Minibinder design against Peptidase propeptide and YPEB domain protein

The target is Peptidase propeptide and YPEB domain protein from Clostridium.

Target sequence, possibly a single domain: MNDFYYKLWNDYQGSYAISPREAVQIALQYIPYQLVEIGLGAENEILIYKVTVRTPIGMYEVKVDTRTGEVLGISRKSE

Starting binder: SERDRLILLDLMGPLPGLVLIFGITVYLRGGKVVVERADPRRPPLRIVIRILDDDNFRVEVFRDGRTTTETAPFDEIPAFVRRVLEQ

This is the structural model for those sequences.
Amino acid sequence: MNDFYYKLWNDYQGSYAISPREAVQIALQYIPYQLVEIGLGAENEILIYKVTVRTPIGMYEVKVDTRTGEVLGISRKSE
Amino acid sequence: SERDRLILLDLMGPLPGLVLIFGITVYLRGGKVVVERADPRRPPLRIVIRILDDDNFRVEVFRDGRTTTETAPFDEIPAFVRRVLEQ
């Protein structure tokens, strides 16, 4: 059994803290424009929400930690 | 619509556990929830979920050059997605 999957399963069951709705709310507090997309994936074995927001000057991606709600980064997204 | 978006956001809620176990991504865009394999080197698998009405969703599975379509209520969607991924 892969230690990564076992650790993830235990951590996820005990510590999933924010919903997709909450992730959108968090992202829009930082960039209060138009929601385009919300994605859920893994980066460096961390589950993250990737929230894409369209602004007058371009599209931005807000990365939100699924367990803590912490904003891990904000970057310009090409279309 | 805003209501449809909120329903689809709620549909994503039970899916995080599947992301790391099965190596997938999940995203909501354009009135659809899409589940697909994260690694492009693996055979493509894509599941597209959209609202039909207040209680029912259309679920399309694209795999092995085939498309299957099913209708399911909200509560059955997570189990259906898991079942597809386990195949």
């Amino acid at each position: 059994m892969n230690d990564f999957y076992y650790k993830l399963w235990n951590d996820y069951q005990g510590s999933y803290a924010i919903s997709p709705r909450e992730a959108v709310q968090i992202a829009l507090q930082y960039i209060p424009y138009q929601l385009v997309e919300i994605g859920l994936g893994a980066e460096n074995e961390i589950l993250i929400y990737k929230v894409t927001v369209r602004t007058p000057i371009g599209m931005y991606e807000v990365k939100v930690d699924t367990r803590t709600g912490e904003v891990l980064g904000i970057s310009r997204k090409s279309e | 619509s805003e209501r449809d978006r909120l329903i689809l956001l709620d549909l994503m809620g039970p899916l995080p556990g599947l992301v790391l176990i099965f190596g997938i991504t999940v995203y909501l865009r354009g009135g659809k929830v899409v589940v697909e394999r994260a690694d492009p080197r693996r055979p493509p698998l894509r599941i597209v979920i959209r609202i039909l009405d207040d209680d029912n969703f259309r679920v399309e599975v694209f795999r092995d050059g085939r498309t299957t379509t099913e209708t399911a209520p909200f509560d059955e969607i997570p189990a259906f997605v898991r079942r597809v991924l386990e195949q």

All structures here are predicted, and the changes in binding are computed from them rather than measured.

Step 1 makes the edit L6F in the first helix of the starting binder, which is the reference until a variant improves on it. Once L6F is introduced, the predicted interaction with the target weakens. Both leucine and phenylalanine lie against target R21, so the ring finds no new partner, while binder P16 loses its contact with target Y16. The extra bulk may disturb how the helix sits. L6 stays.

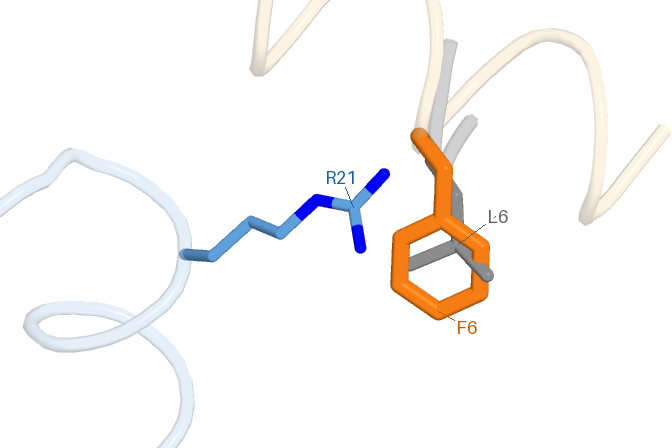
Binder edit L6F beside target R21, with the old side chain in gray, the new one in orange and the target in blue. These views use one predicted model apiece and draw its polar contacts as dashes; some don't hold up in repeat predictions, and the text doesn't count them.

Step 2 is R29V, in the binder's first strand. In terms of predicted binding, this variant is impaired. R29 rests against target E37 and forms a salt bridge with it. Valine still touches E37 but has no charge to pair with the carboxylate, which probably accounts for the loss. The edit is dropped.

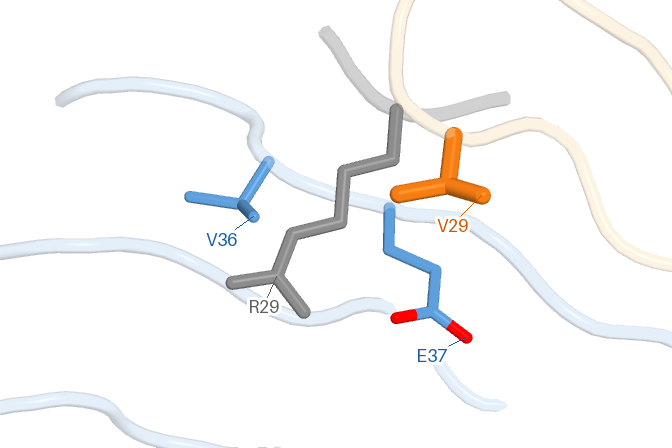
Binder edit R29V with target V36 and E37.

Step 3 tries L28D in the same strand. The variant is expected to bind the target far worse. L28 makes a backbone-to-backbone hydrogen bond with target I38 and also packs against it, whereas the aspartate variant cannot be placed reliably on the target. A likely cause is the cost of burying a charge beside a hydrophobic side chain. The reference keeps L28.

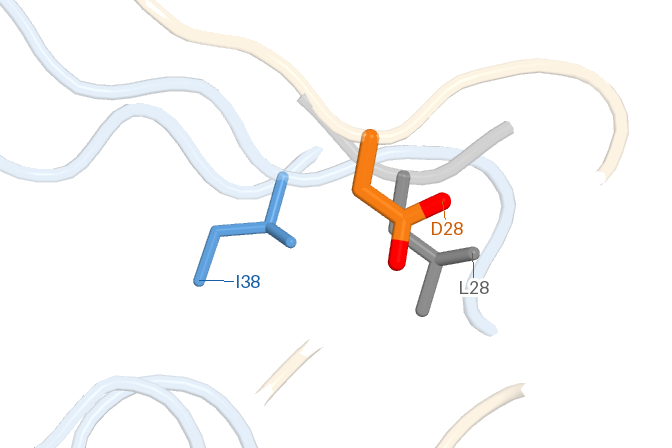
Binder edit L28D with target I38.

Step 4 is D10Q, in the first helix. When it is applied, modelled binding weakens sharply. D10 forms a salt bridge with target R21, but the neutral glutamine finds no lasting partner. The binder shifts: its L9 and L28 stop packing against target I38, and its P78 meets target Y5. This suggests that the charge pair helps hold the whole binder in position. D10 is retained.

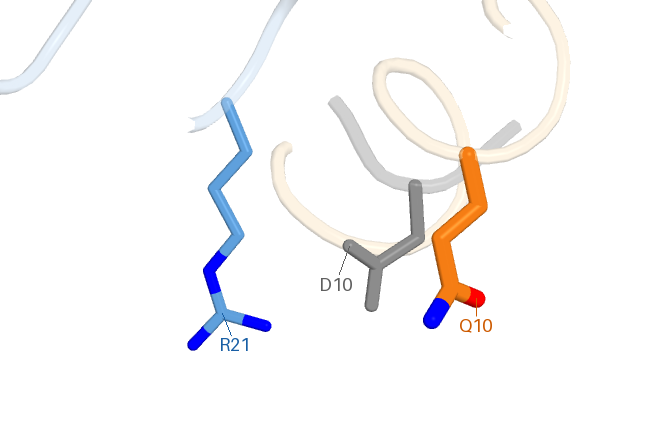
Binder edit D10Q with target R21.

Step 5 tries D10Y at the same position. Relative to the reference, it is predicted to bind far worse. Tyrosine gives up the salt bridge and, in a shifted pose, lies against target M1, Y5, Y6 and W9. Binder Y27 gains target G39 and binder F74 gains target Y5, but binder R5 leaves target L35, and binder L6 and L9 leave target R21. The new packing apparently cannot replace the original anchoring, and the edit is discarded.

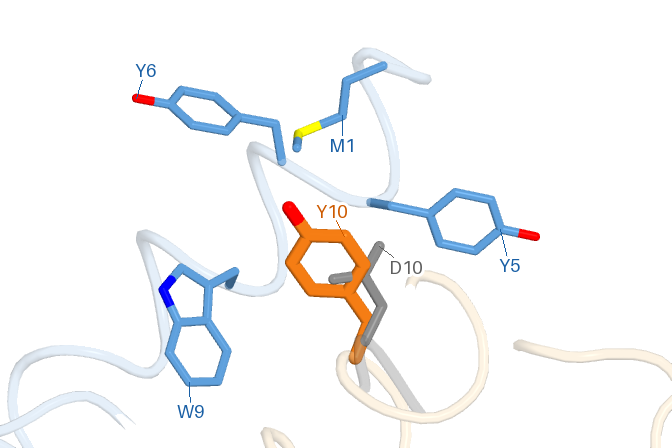
Binder edit D10Y with target M1, Y5, Y6 and W9, the old binder overlaid on the new pose.

Step 6 returns to the first strand with R29Q. In the prediction, the edit appears highly detrimental to binding. Glutamine stays against target E37, with a hydrogen bond replacing the salt bridge. Elsewhere, binder I21 picks up target M1 and binder P16 loses target Y16. As with valine, the missing positive charge is a plausible cause, though the contacts do not clearly explain why glutamine costs more. R29 stays.

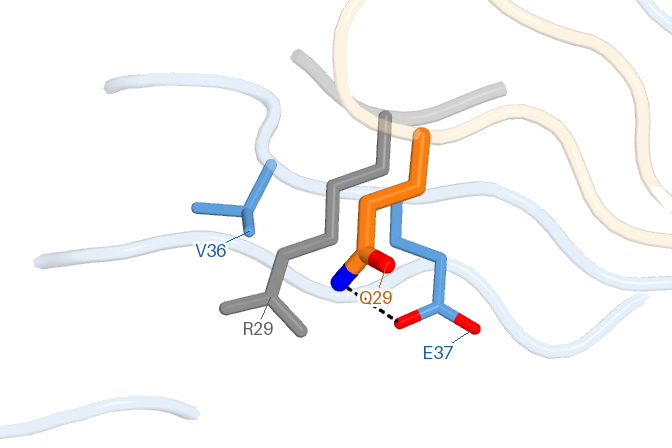
Binder edit R29Q with target V36 and E37.

Step 7 is L9F, in the first helix. Once it is introduced, the computed interaction weakens greatly. L9 nestles among target P20, R21, V24 and I38, between a helix and a strand. With phenylalanine, no dependable binding pose emerges, so the site probably lacks room for a rigid ring. The reference is unchanged.

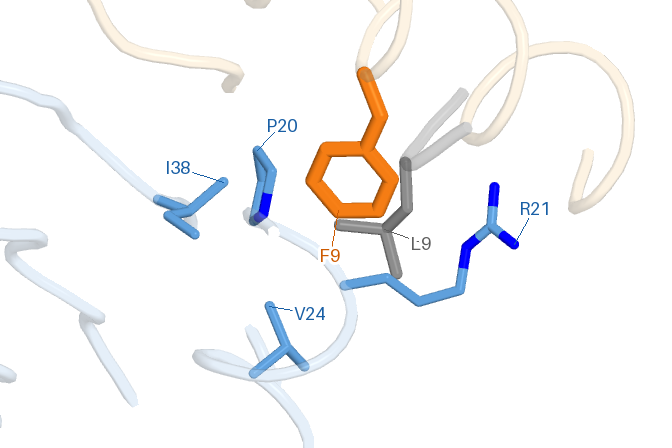
Binder edit L9F with target P20, R21, V24 and I38.

Step 8 puts T25W into the first strand. Binding-wise, the variant is predicted to be severely impaired. T25 only grazes target L40, yet with tryptophan the binder's placement becomes uncertain. The large indole may obstruct the close approach that lets neighbouring binder V26 hydrogen-bond to the backbone of target L40. T25 is kept.

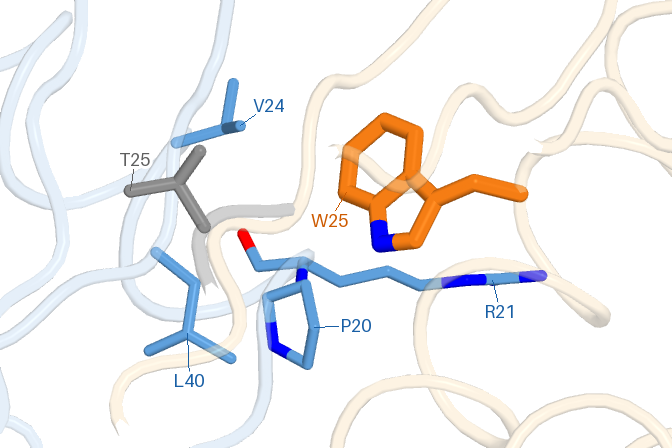
Binder edit T25W with target P20, R21, V24 and L40, the variant overlaid on the earlier design's pose.

Step 9 tries L28K in that strand. This variant is expected to bind much worse. Leucine's packing and backbone hydrogen bond with target I38 again give way to a complex with no well-defined arrangement. Since both aspartate and lysine fare badly, the position seems to need a hydrophobic side chain. L28 remains.

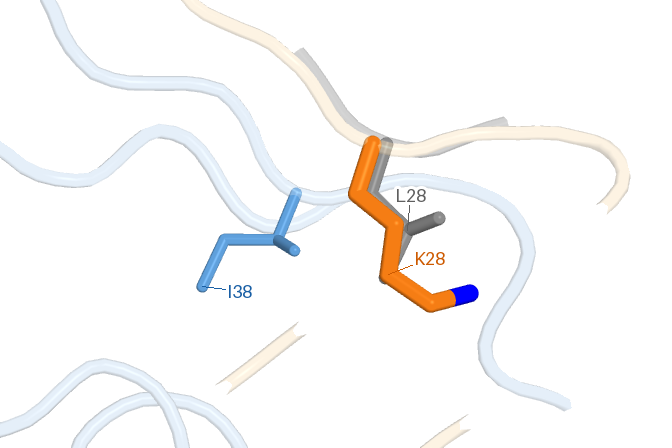
Binder edit L28K with target I38.

Step 10 is P14A, in the first helix. When it is applied, binding is predicted to strengthen. P14 has no consistent contact with the target, and alanine only brushes target W9 and Q13. Nearby, binder M12 gains packing against target G39 and L40, while binder L9 loses target I38. Proline restricts the backbone and cannot donate a helical hydrogen bond, so replacing it may let the helix settle better against the target strand. The P14A variant becomes the reference.

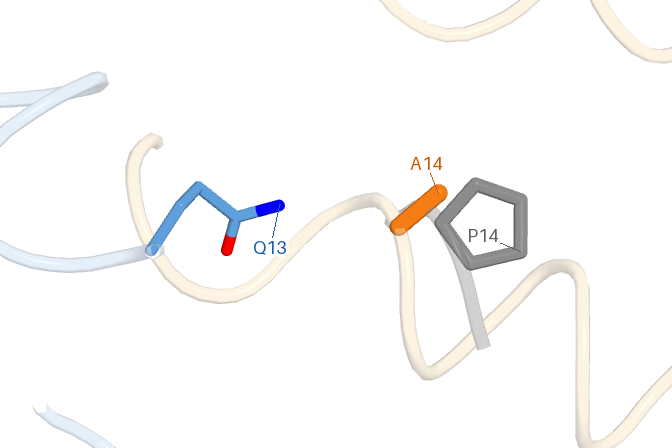
Binder edit P14A with target Q13.

Step 11 makes V19A, at the end of the first helix. Relative to the new reference, it is predicted to bind worse. V19 sits against target L40, G41 and L47, whereas alanine only skims these residues and target A42. Binder P16 also loses target L40. A lone methyl group is probably too small to cover this hydrophobic patch, and the edit is not kept.

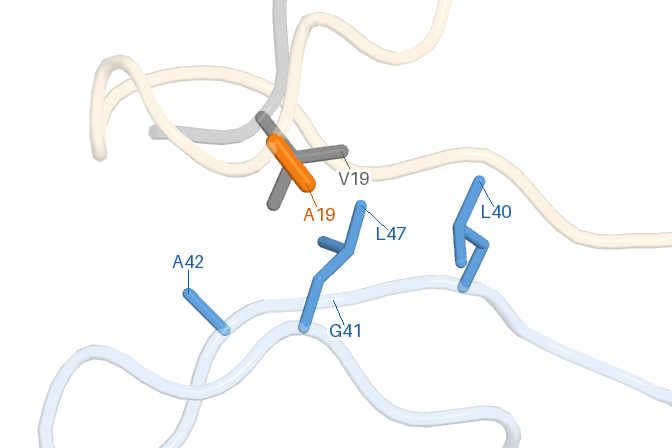
Binder edit V19A with target L40, G41, A42 and L47.

Step 12 moves to the binder's second helix with A79E. The edit appears inconsequential for computed binding. Neither alanine nor glutamate keeps up any contact with the target, so the added charge presumably stays in solvent. The reference retains A79.

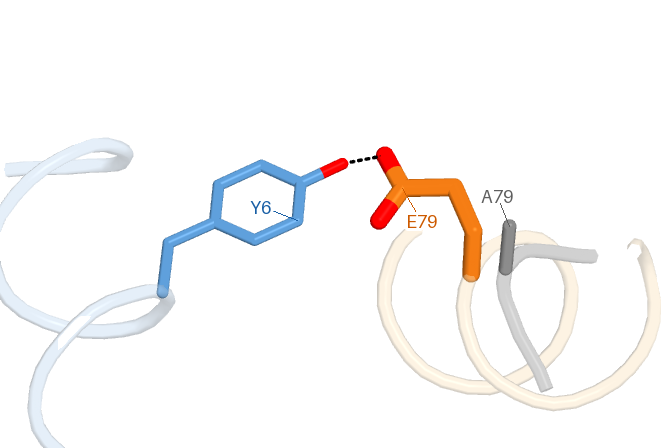
Binder edit A79E with target Y6.

Step 13 is P16G, in the first helix. Once it is introduced, the modelled interaction strengthens. P16 lies against target Y12 and L40, while glycine makes only glancing contact with target W9 and L40. The contacts therefore do not explain the gain. Removing the proline ring may relieve strain or crowding where the helix meets the target. P16G joins P14A in the reference.

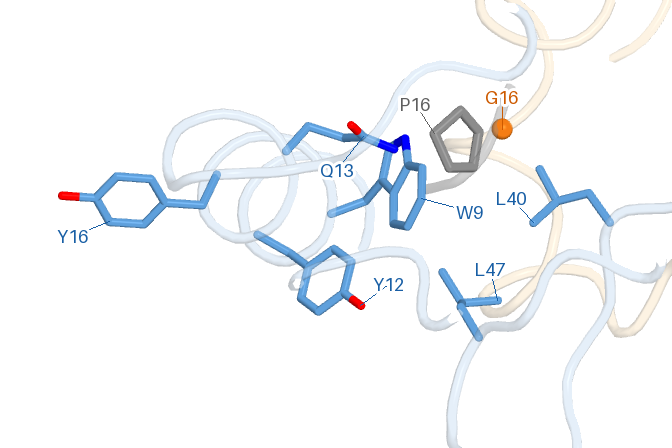
Binder edit P16G with target W9, Y12, Q13, Y16, L40 and L47.

Step 14 repeats V19A, now alongside binder G16. As to predicted binding, the variant is impaired. Valine's packing against target L40, G41 and L47 shrinks to a faint touch on L47. The penalty arises with either proline or glycine at binder position 16, which suggests that valine's own contacts matter. V19 stays.

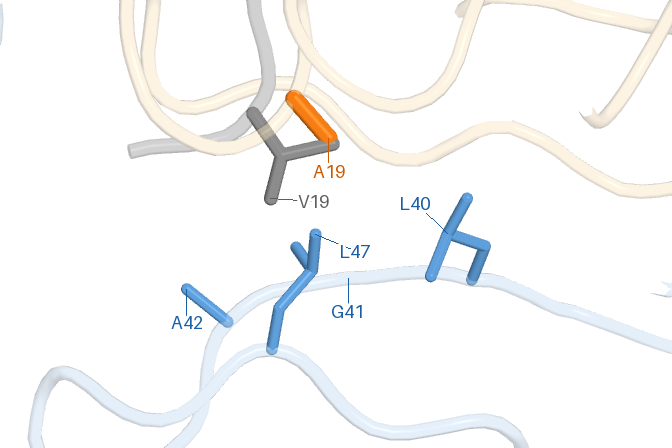
Binder edit V19A with target L40, G41, A42 and L47.

Step 15 retries A79E on the current reference. The variant is expected to bind about equally well. Alanine has no regular partner on the target, and glutamate just reaches target N2 and Y5. Binder Y27 gains packing against target E37, and binder R82 gains a hydrogen bond to target Y5. These additions apparently bring no net benefit, and the edit is not carried forward.

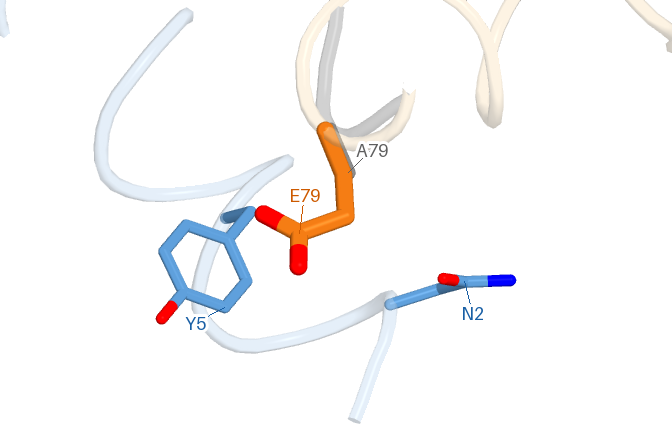
Binder edit A79E with target N2 and Y5, the old binder overlaid on the new pose.

Step 16 is L20R, in the loop after the first helix. When it is applied, predicted binding stays about the same. L20 rests on target L47. Arginine instead lies along target Y12 and hydrogen-bonds to it and to the backbone of target E45. The new contacts may roughly repay the lost hydrophobic one. The reference keeps L20.

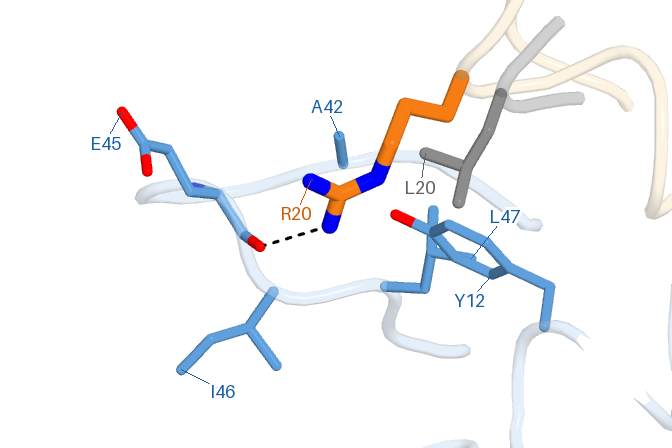
Binder edit L20R with target Y12, A42, E45, I46 and L47.

Step 17 revisits D10Q, in a helix that now carries A14 and G16. Relative to the reference, it is predicted to bind far worse. The salt bridge to target R21 disappears, glutamine has no stable contact, and the binder moves. Its R5 leaves target L35, and its L6 and L9 leave target R21. Binder M12 meets target Y49, binder L20 meets target A42, and the backbone of binder G13 hydrogen-bonds to target Y16. Even with both helix edits, the pose seems to depend on the charge pair. D10 stays.

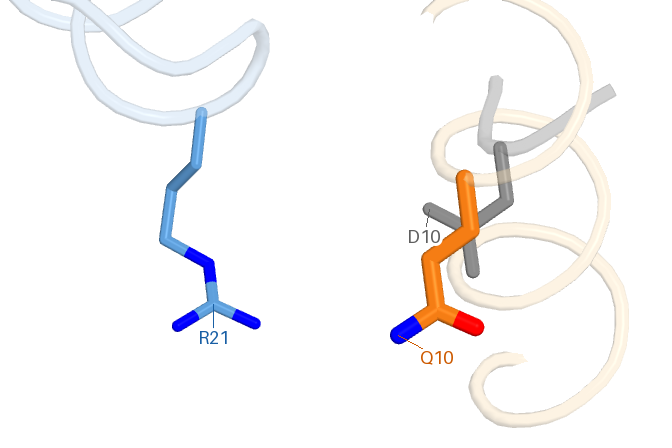
Binder edit D10Q with target R21.

The best design overall carries P14A and P16G, and is predicted to bind far better than the starting binder, with a confidently modelled interface.

Final binder: SERDRLILLDLMGALGGLVLIFGITVYLRGGKVVVERADPRRPPLRIVIRILDDDNFRVEVFRDGRTTTETAPFDEIPAFVRRVLEQ

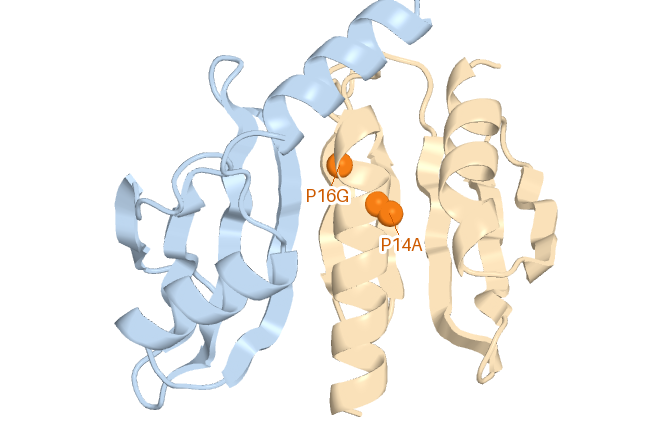
The final complex, with the target in pale blue, the binder in pale orange and the changes P14A and P16G as orange spheres.

The predictions favor a binder that pairs a strand with the target's strand and lays a helix alongside. Binder V26 and L28 make backbone hydrogen bonds to target L40 and I38, respectively, and position 28 does better with hydrophobic leucine than with either charge. Complementary charges are favored at binder D10, facing target R21, and binder R29, facing target E37. Glutamine substitutes for neither.

Medium-sized hydrophobic side chains suit the helix face: binder L6 against target R21, binder L9 against target P20, R21 and V24, and binder V19 against target L40, G41 and L47. Binder M12, which is never edited, covers target P20, I38, G39 and L40. Alanine at binder position 14 and glycine at 16 are preferred to proline, although they contribute little direct contact. Binder position 20 tolerates arginine, and 79 tolerates glutamate. On the binder, the predictions argue against removing the charge at 10 or 29, adding one at 28, shrinking V19, or placing bulky aromatic side chains at 6, 9 or 25.